User: The target is a DUF2812 domain-containing protein: MNDIVFTLEFDDIYSNDRANKYLQKGWKLLHVGTKLVNSDEPADYETSYVVGANAEQYAEYQKEQEKIKSVEQDIEDWFDNN
The starting antibody Fv is: VH: QVQLVQSGAEVKKPGASVKVSCKASGYTFDVFTIHWVRQAPGQGLEWMGYISVFLGNTGYNEKFKGKATMTSDTSASTAYMELSSLRSDDTAVYYCARISYINETVIAYWGQGTTVTVSS VL: DIVMTQSPSTLSASVGDRVTITCKASQSISKKLAWYQQKPGKAPKLLISDASTLQSGVPSRFSGSGSGTEFTLTISSLQPDDFATYFCQQYKSRPLTFGQGTKLEIK
Where do they meet?

Model: Heavy-chain loops cover target Tyr14, Asp17 and Arg18 and a helical stretch bearing Ile68 and Glu72. Light-chain loops reach target Ile13, Asp17, Asp44 and Glu46. Numbering is sequential along each chain. All structures and binding outcomes here are predicted, not measured.

User: What happens with heavy-chain tyrosine 101 to leucine plus glutamate 104 to proline?

Model: The pair is predicted to be tolerated, and the start remains the parent sequence, the best design so far. In a shifted pose, position 101 trades target Glu72 for the hydrophobic Ile75 and Phe79, perhaps offsetting position 104's lost salt bridge to target Arg18.

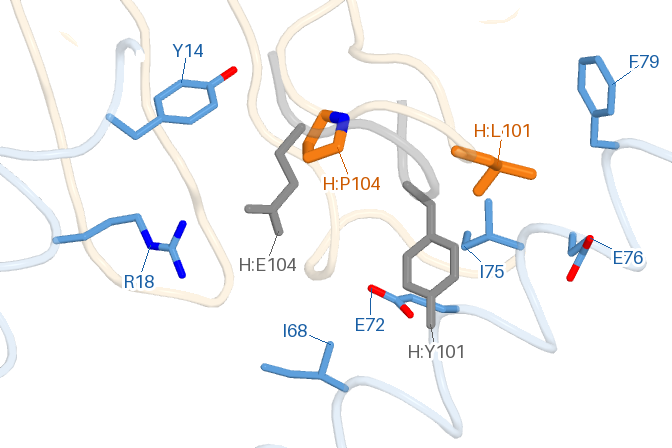
Heavy-chain tyrosine 101 to leucine and glutamate 104 to proline, old side chains gray and new orange, with target Arg18, Glu72 and Ile75 blue. Only one of the repeated predictions is pictured each time, with dashes for its possible hydrogen bonds; the discussion ignores those that don't recur across predictions.

User: And light-chain serine 28 to valine?

Model: Predicted binding is about the same. Valine touches target Asp44 without serine's hydrogen bond, but light-chain Ser30 supplies one instead.

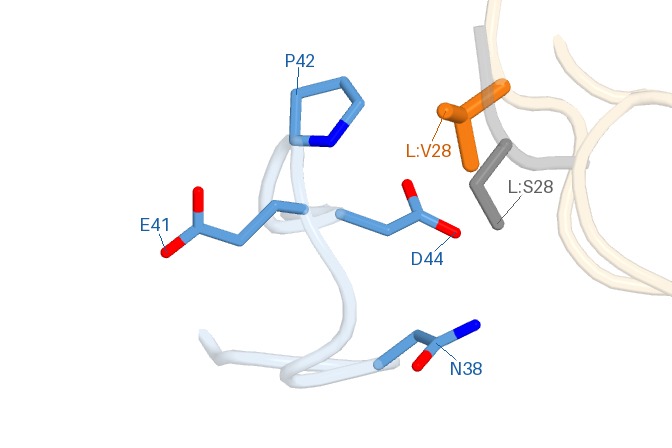
Light-chain serine 28 to valine, with target Glu41 and Asp44.

User: Heavy-chain phenylalanine 32 to arginine?

Model: This variant is expected to be a weaker binder. The ring rests against target Glu72, and although arginine could complement that charge, no reliable pose emerges.

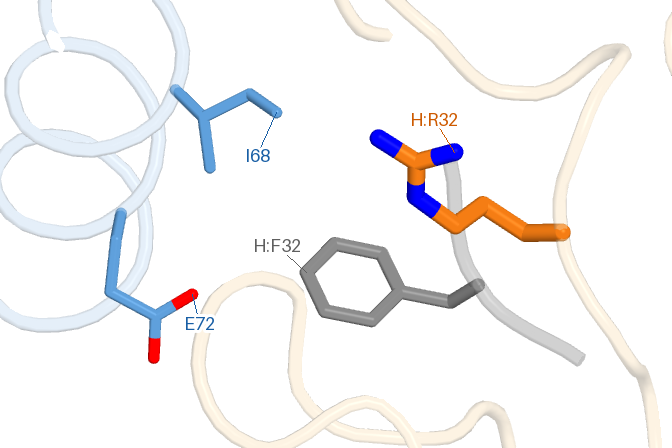
Heavy-chain phenylalanine 32 to arginine, with target Ile68 and Glu72.

User: Heavy-chain tyrosine 101 to asparagine?

Model: It underperforms in silico. Asparagine may be too small to replace the ring against target Glu72, though the pose is too uncertain to tell.

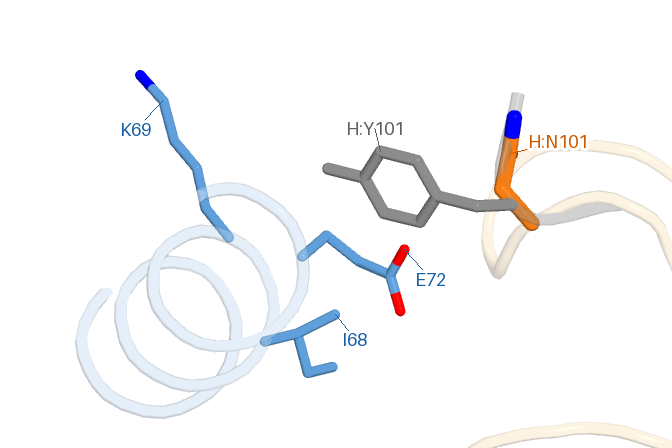
Heavy-chain tyrosine 101 to asparagine, overlaid on the earlier pose, with target Ile68, Lys69 and Glu72.

User: How about heavy-chain leucine 55 to asparagine with asparagine 57 to histidine?

Model: The modelled interface holds level. Asn55 takes over position 57's hydrogen bond to target Asp17, which His57 only grazes. As the pose moves, heavy-chain Tyr50 loses its bond to that aspartate, while heavy-chain Asp30 pairs with target Lys25.

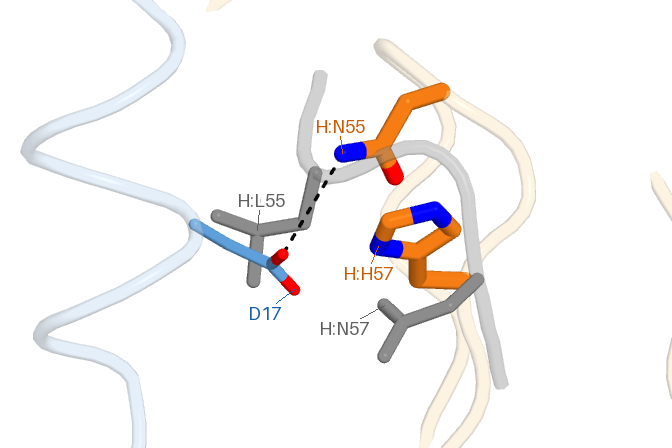
Heavy-chain leucine 55 to asparagine and asparagine 57 to histidine, with target Asp17 and the old binder overlaid on the new pose.

User: Heavy-chain valine 31 to methionine?

Model: That is a predicted loss. Compact valine sits against target Ile68; a longer chain may fit poorly, but there is no dependable pose to confirm it.

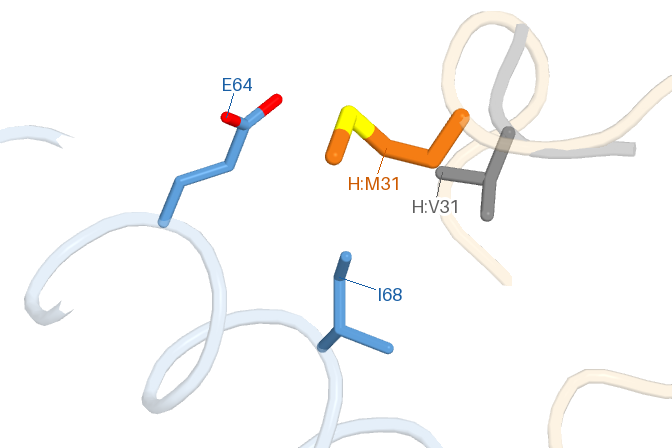
Heavy-chain valine 31 to methionine, with target Glu64 and Ile68.

User: Heavy-chain threonine 28 to valine?

Model: The swap is neutral in silico. Threonine skims target Val71, whereas valine makes hydrophobic contact with Ile75. The binder shifts, however, and heavy-chain Val31 and Phe32 lose their packing.

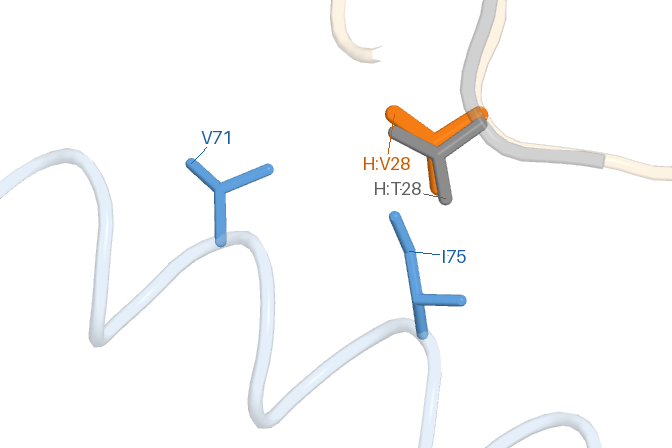
Heavy-chain threonine 28 to valine, with target Val71 and Ile75 and the old binder overlaid on the new pose.

User: Heavy-chain glycine 26 to serine?

Model: It is predicted to be tolerated. Glycine hardly reaches target Ile75 and serine finds no lasting partner, suggesting a peripheral position, although the pose moves. The parent sequence is still the start.

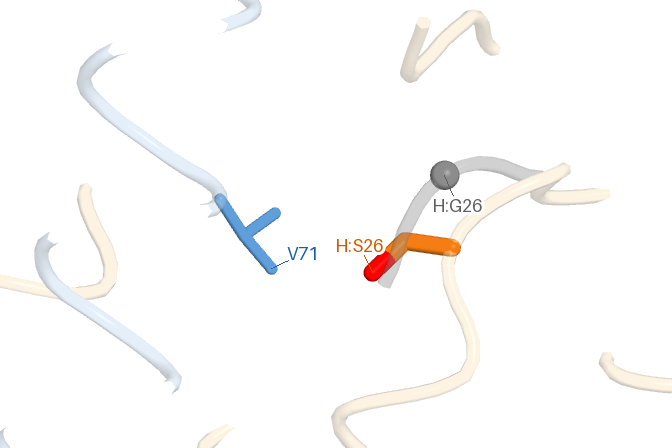
Heavy-chain glycine 26 to serine, with target Val71 and the old binder overlaid on the new pose.

User: Heavy-chain threonine 105 to proline with light-chain arginine 94 to leucine?

Model: Expected binding hardly changes. Proline exchanges target Asp12 for Ile13 and keeps Tyr14. Leucine stays against target Ile13 but gives up arginine's hydrogen bond to that backbone and its salt bridge to Asp17. Neither swap is kept.

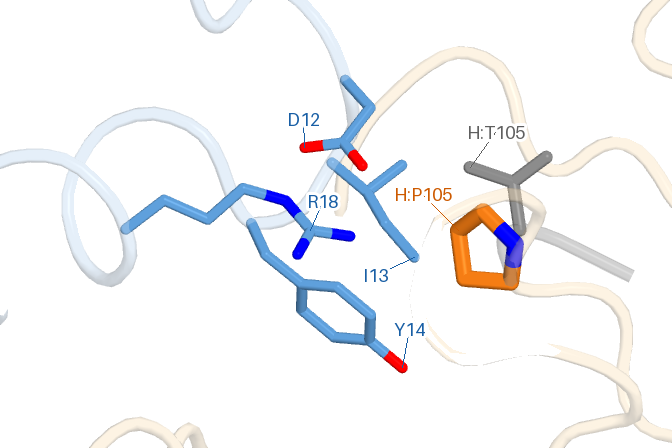
Heavy-chain threonine 105 to proline, with target Asp12, Ile13 and Tyr14.

User: Heavy-chain isoleucine 102 to arginine with light-chain arginine 94 to leucine?

Model: This is a large predicted gain, and both swaps enter the parent sequence. In CDR-H3, Ile102 has no stable contact, whereas Arg102 hydrogen-bonds to target Gln73 and forms a salt bridge with Glu76. The pose shifts, and Leu94 lies against target Ile13 and Tyr14. A long, positive side chain plausibly suits this acidic helix, but neither swap is tested alone.

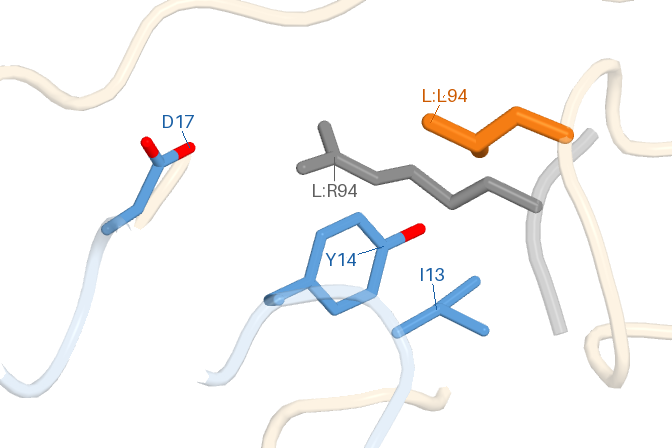
Light-chain arginine 94 to leucine, with target Ile13, Tyr14 and Asp17.

User: Heavy-chain asparagine 57 to threonine?

Model: The modelled interface deteriorates sharply. Threonine preserves the hydrogen bond to target Asp17, so the cost may lie in the altered pose: heavy-chain Val2 leaves target Ile75, and heavy-chain Val31 and Phe32 leave target Ile68.

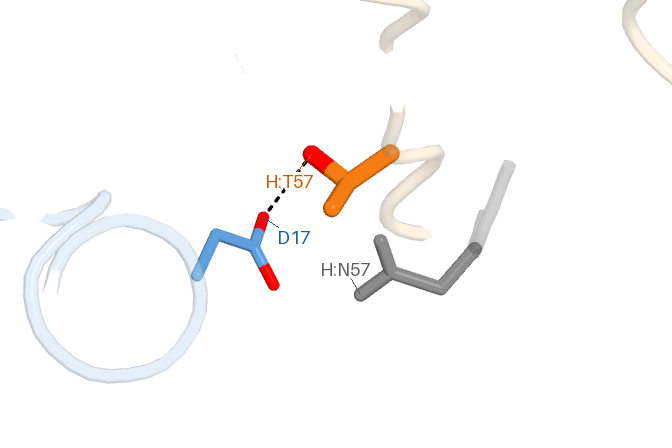
Heavy-chain asparagine 57 to threonine, with target Asp17.

User: Heavy-chain serine 52 to valine?

Model: This variant outperforms in silico and becomes the parent sequence. Serine has no consistent partner, while valine nestles against target Asp17, probably filling space beside CDR-H2. Heavy-chain Phe54 also reaches target Gln24, though light-chain Lys92 loses its salt bridge to target Glu46.

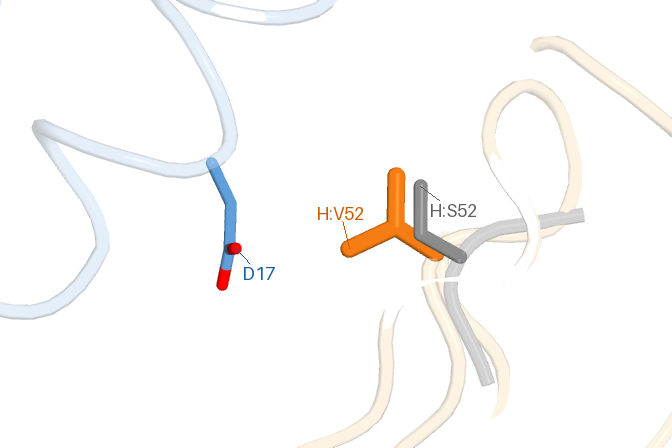
Heavy-chain serine 52 to valine, with target Asp17.

User: And heavy-chain asparagine 57 to threonine on this parent sequence?

Model: Here it is predicted to be advantageous, and it is kept. Both side chains only brush target Asp17, so the contacts do not explain the gain. Heavy-chain Val52 is the sole difference from the earlier threonine variant, showing that one neighbour can reverse a swap's predicted effect.

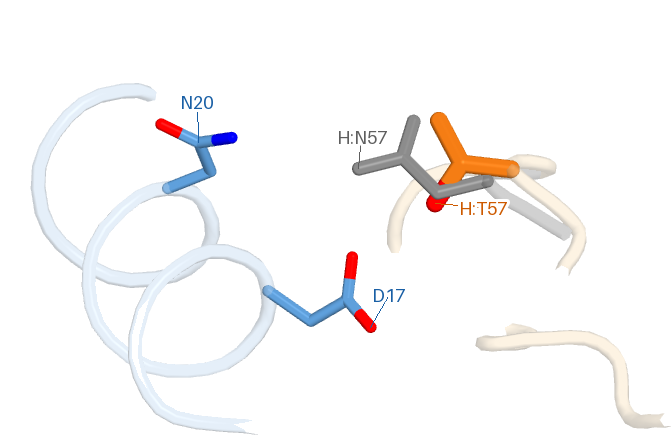
Heavy-chain asparagine 57 to threonine, with target Asp17 and Asn20.

User: Heavy-chain tyrosine 101 to leucine, by itself?

Model: The variant is expected to be a much weaker binder. Tyrosine now spans target Ile68, Lys69 and Glu72, and leucine misses Lys69. The broad ring seems to matter more in this pose than at the start, where leucine is tolerated within a pair.

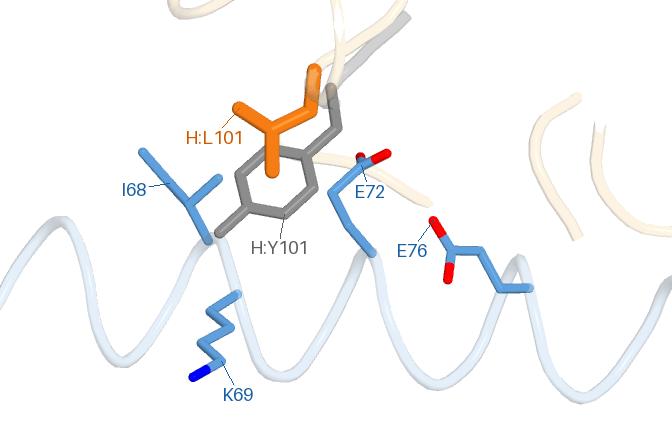
Heavy-chain tyrosine 101 to leucine, with target Ile68, Lys69 and Glu72.

User: Heavy-chain tyrosine 50 to phenylalanine?

Model: The swap is predicted to be highly damaging. The ring still meets target Tyr14, but removing the hydroxyl removes a hydrogen bond to target Asp17, the likely cause.

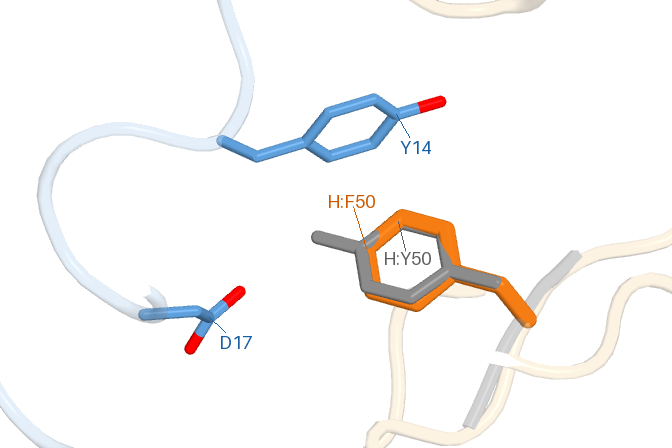
Heavy-chain tyrosine 50 to phenylalanine, with target Tyr14 and Asp17.

User: Heavy-chain tyrosine 101 to leucine with threonine 105 to arginine?

Model: Together they underperform badly in silico. Leucine again misses target Lys69. Arg105 gains a salt bridge to target Asp12 but approaches the like charge of target Arg18, and it does not rescue the leucine swap.

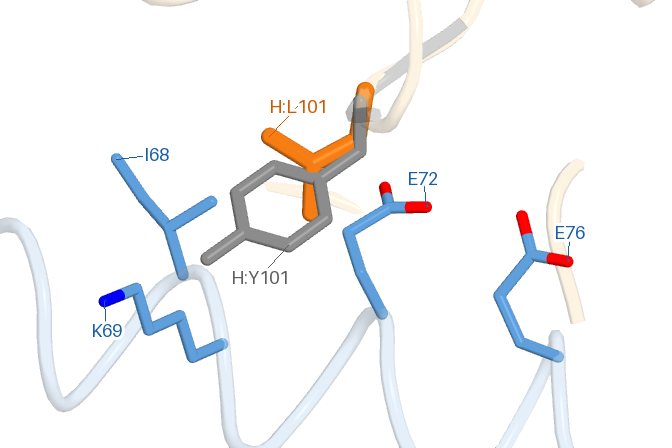
Heavy-chain tyrosine 101 to leucine, with target Ile68, Lys69 and Glu72.

User: Heavy-chain histidine 35 to aspartate with tyrosine 101 to lysine?

Model: The predicted loss is large. Charges replace a histidine lightly touching target Tyr14 and the ring lying along the target helix. No trustworthy pose results, and the two effects cannot be separated.

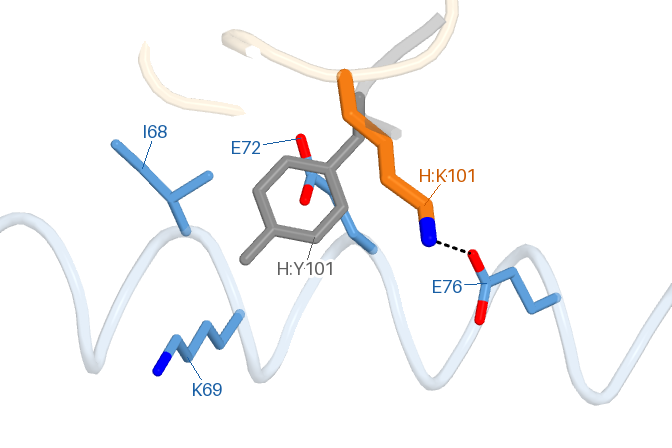
Heavy-chain tyrosine 101 to lysine, with target Ile68, Lys69 and Glu72.

User: Heavy-chain threonine 57 to isoleucine?

Model: A far weaker binder is expected. Threonine only grazes target Asp17, yet a bulkier, wholly nonpolar group may sit badly beside that charge. Without a reliable pose, this remains a guess.

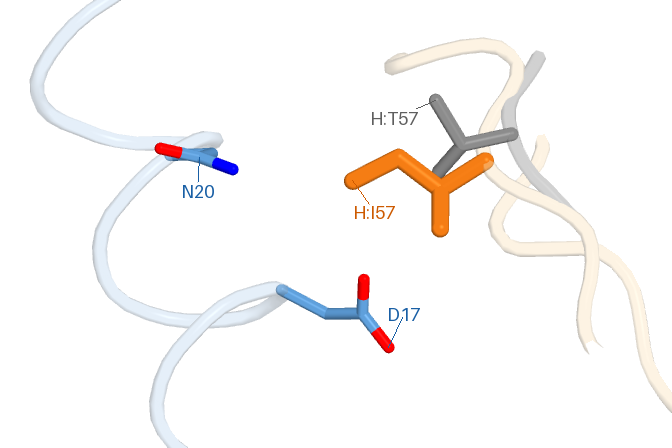
Heavy-chain threonine 57 to isoleucine, overlaid on the earlier pose, with target Asp17 and Asn20.

User: Which design comes out best?

Model: The one with heavy-chain Val52, Thr57 and Arg102 and light-chain Leu94. It far outperforms the start in silico, with a confidently modelled interface. Its sequence is: VH: QVQLVQSGAEVKKPGASVKVSCKASGYTFDVFTIHWVRQAPGQGLEWMGYIVVFLGTTGYNEKFKGKATMTSDTSASTAYMELSSLRSDDTAVYYCARISYRNETVIAYWGQGTTVTVSS VL: DIVMTQSPSTLSASVGDRVTITCKASQSISKKLAWYQQKPGKAPKLLISDASTLQSGVPSRFSGSGSGTEFTLTISSLQPDDFATYFCQQYKSLPLTFGQGTKLEIK

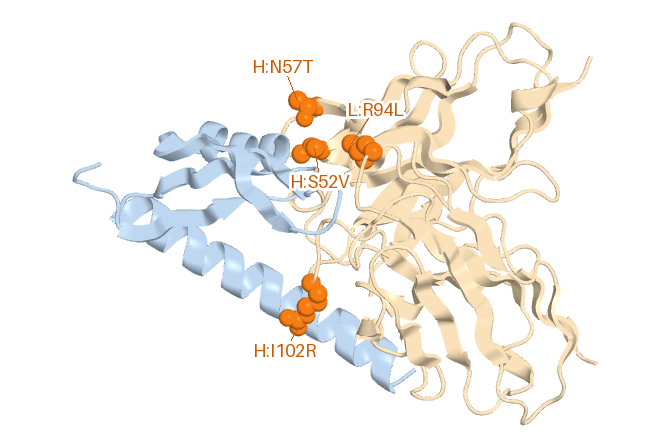
The whole final complex, target pale blue and binder pale orange, with side chains that differ from the start as orange spheres.

User: What does this target want from a binder?

Model: Along the target helix from Ile68 to Glu76, the predictions favor a broad ring at heavy-chain Tyr101, with heavy-chain Val31 and Phe32 packing nearby. They also favor positive charge, with heavy-chain Arg98 and Arg102 meeting target Glu72 and Glu76. The gain with Arg102 comes jointly with hydrophobic light-chain Leu94 against target Ile13 and Tyr14.

Around target Asp17, they favor a hydrogen-bonding hydroxyl at heavy-chain Tyr50, compact packing from heavy-chain Val52 and, only with that valine present, small, polar heavy-chain Thr57. Further salt bridges join heavy-chain Glu104 to target Arg18, and light-chain Lys92 to target Asp44 and Glu46.

On the heavy chain, they disfavor methionine at 31, arginine at 32, phenylalanine at 50, isoleucine at 57 and giving up the ring at 101, especially once it spans the helix.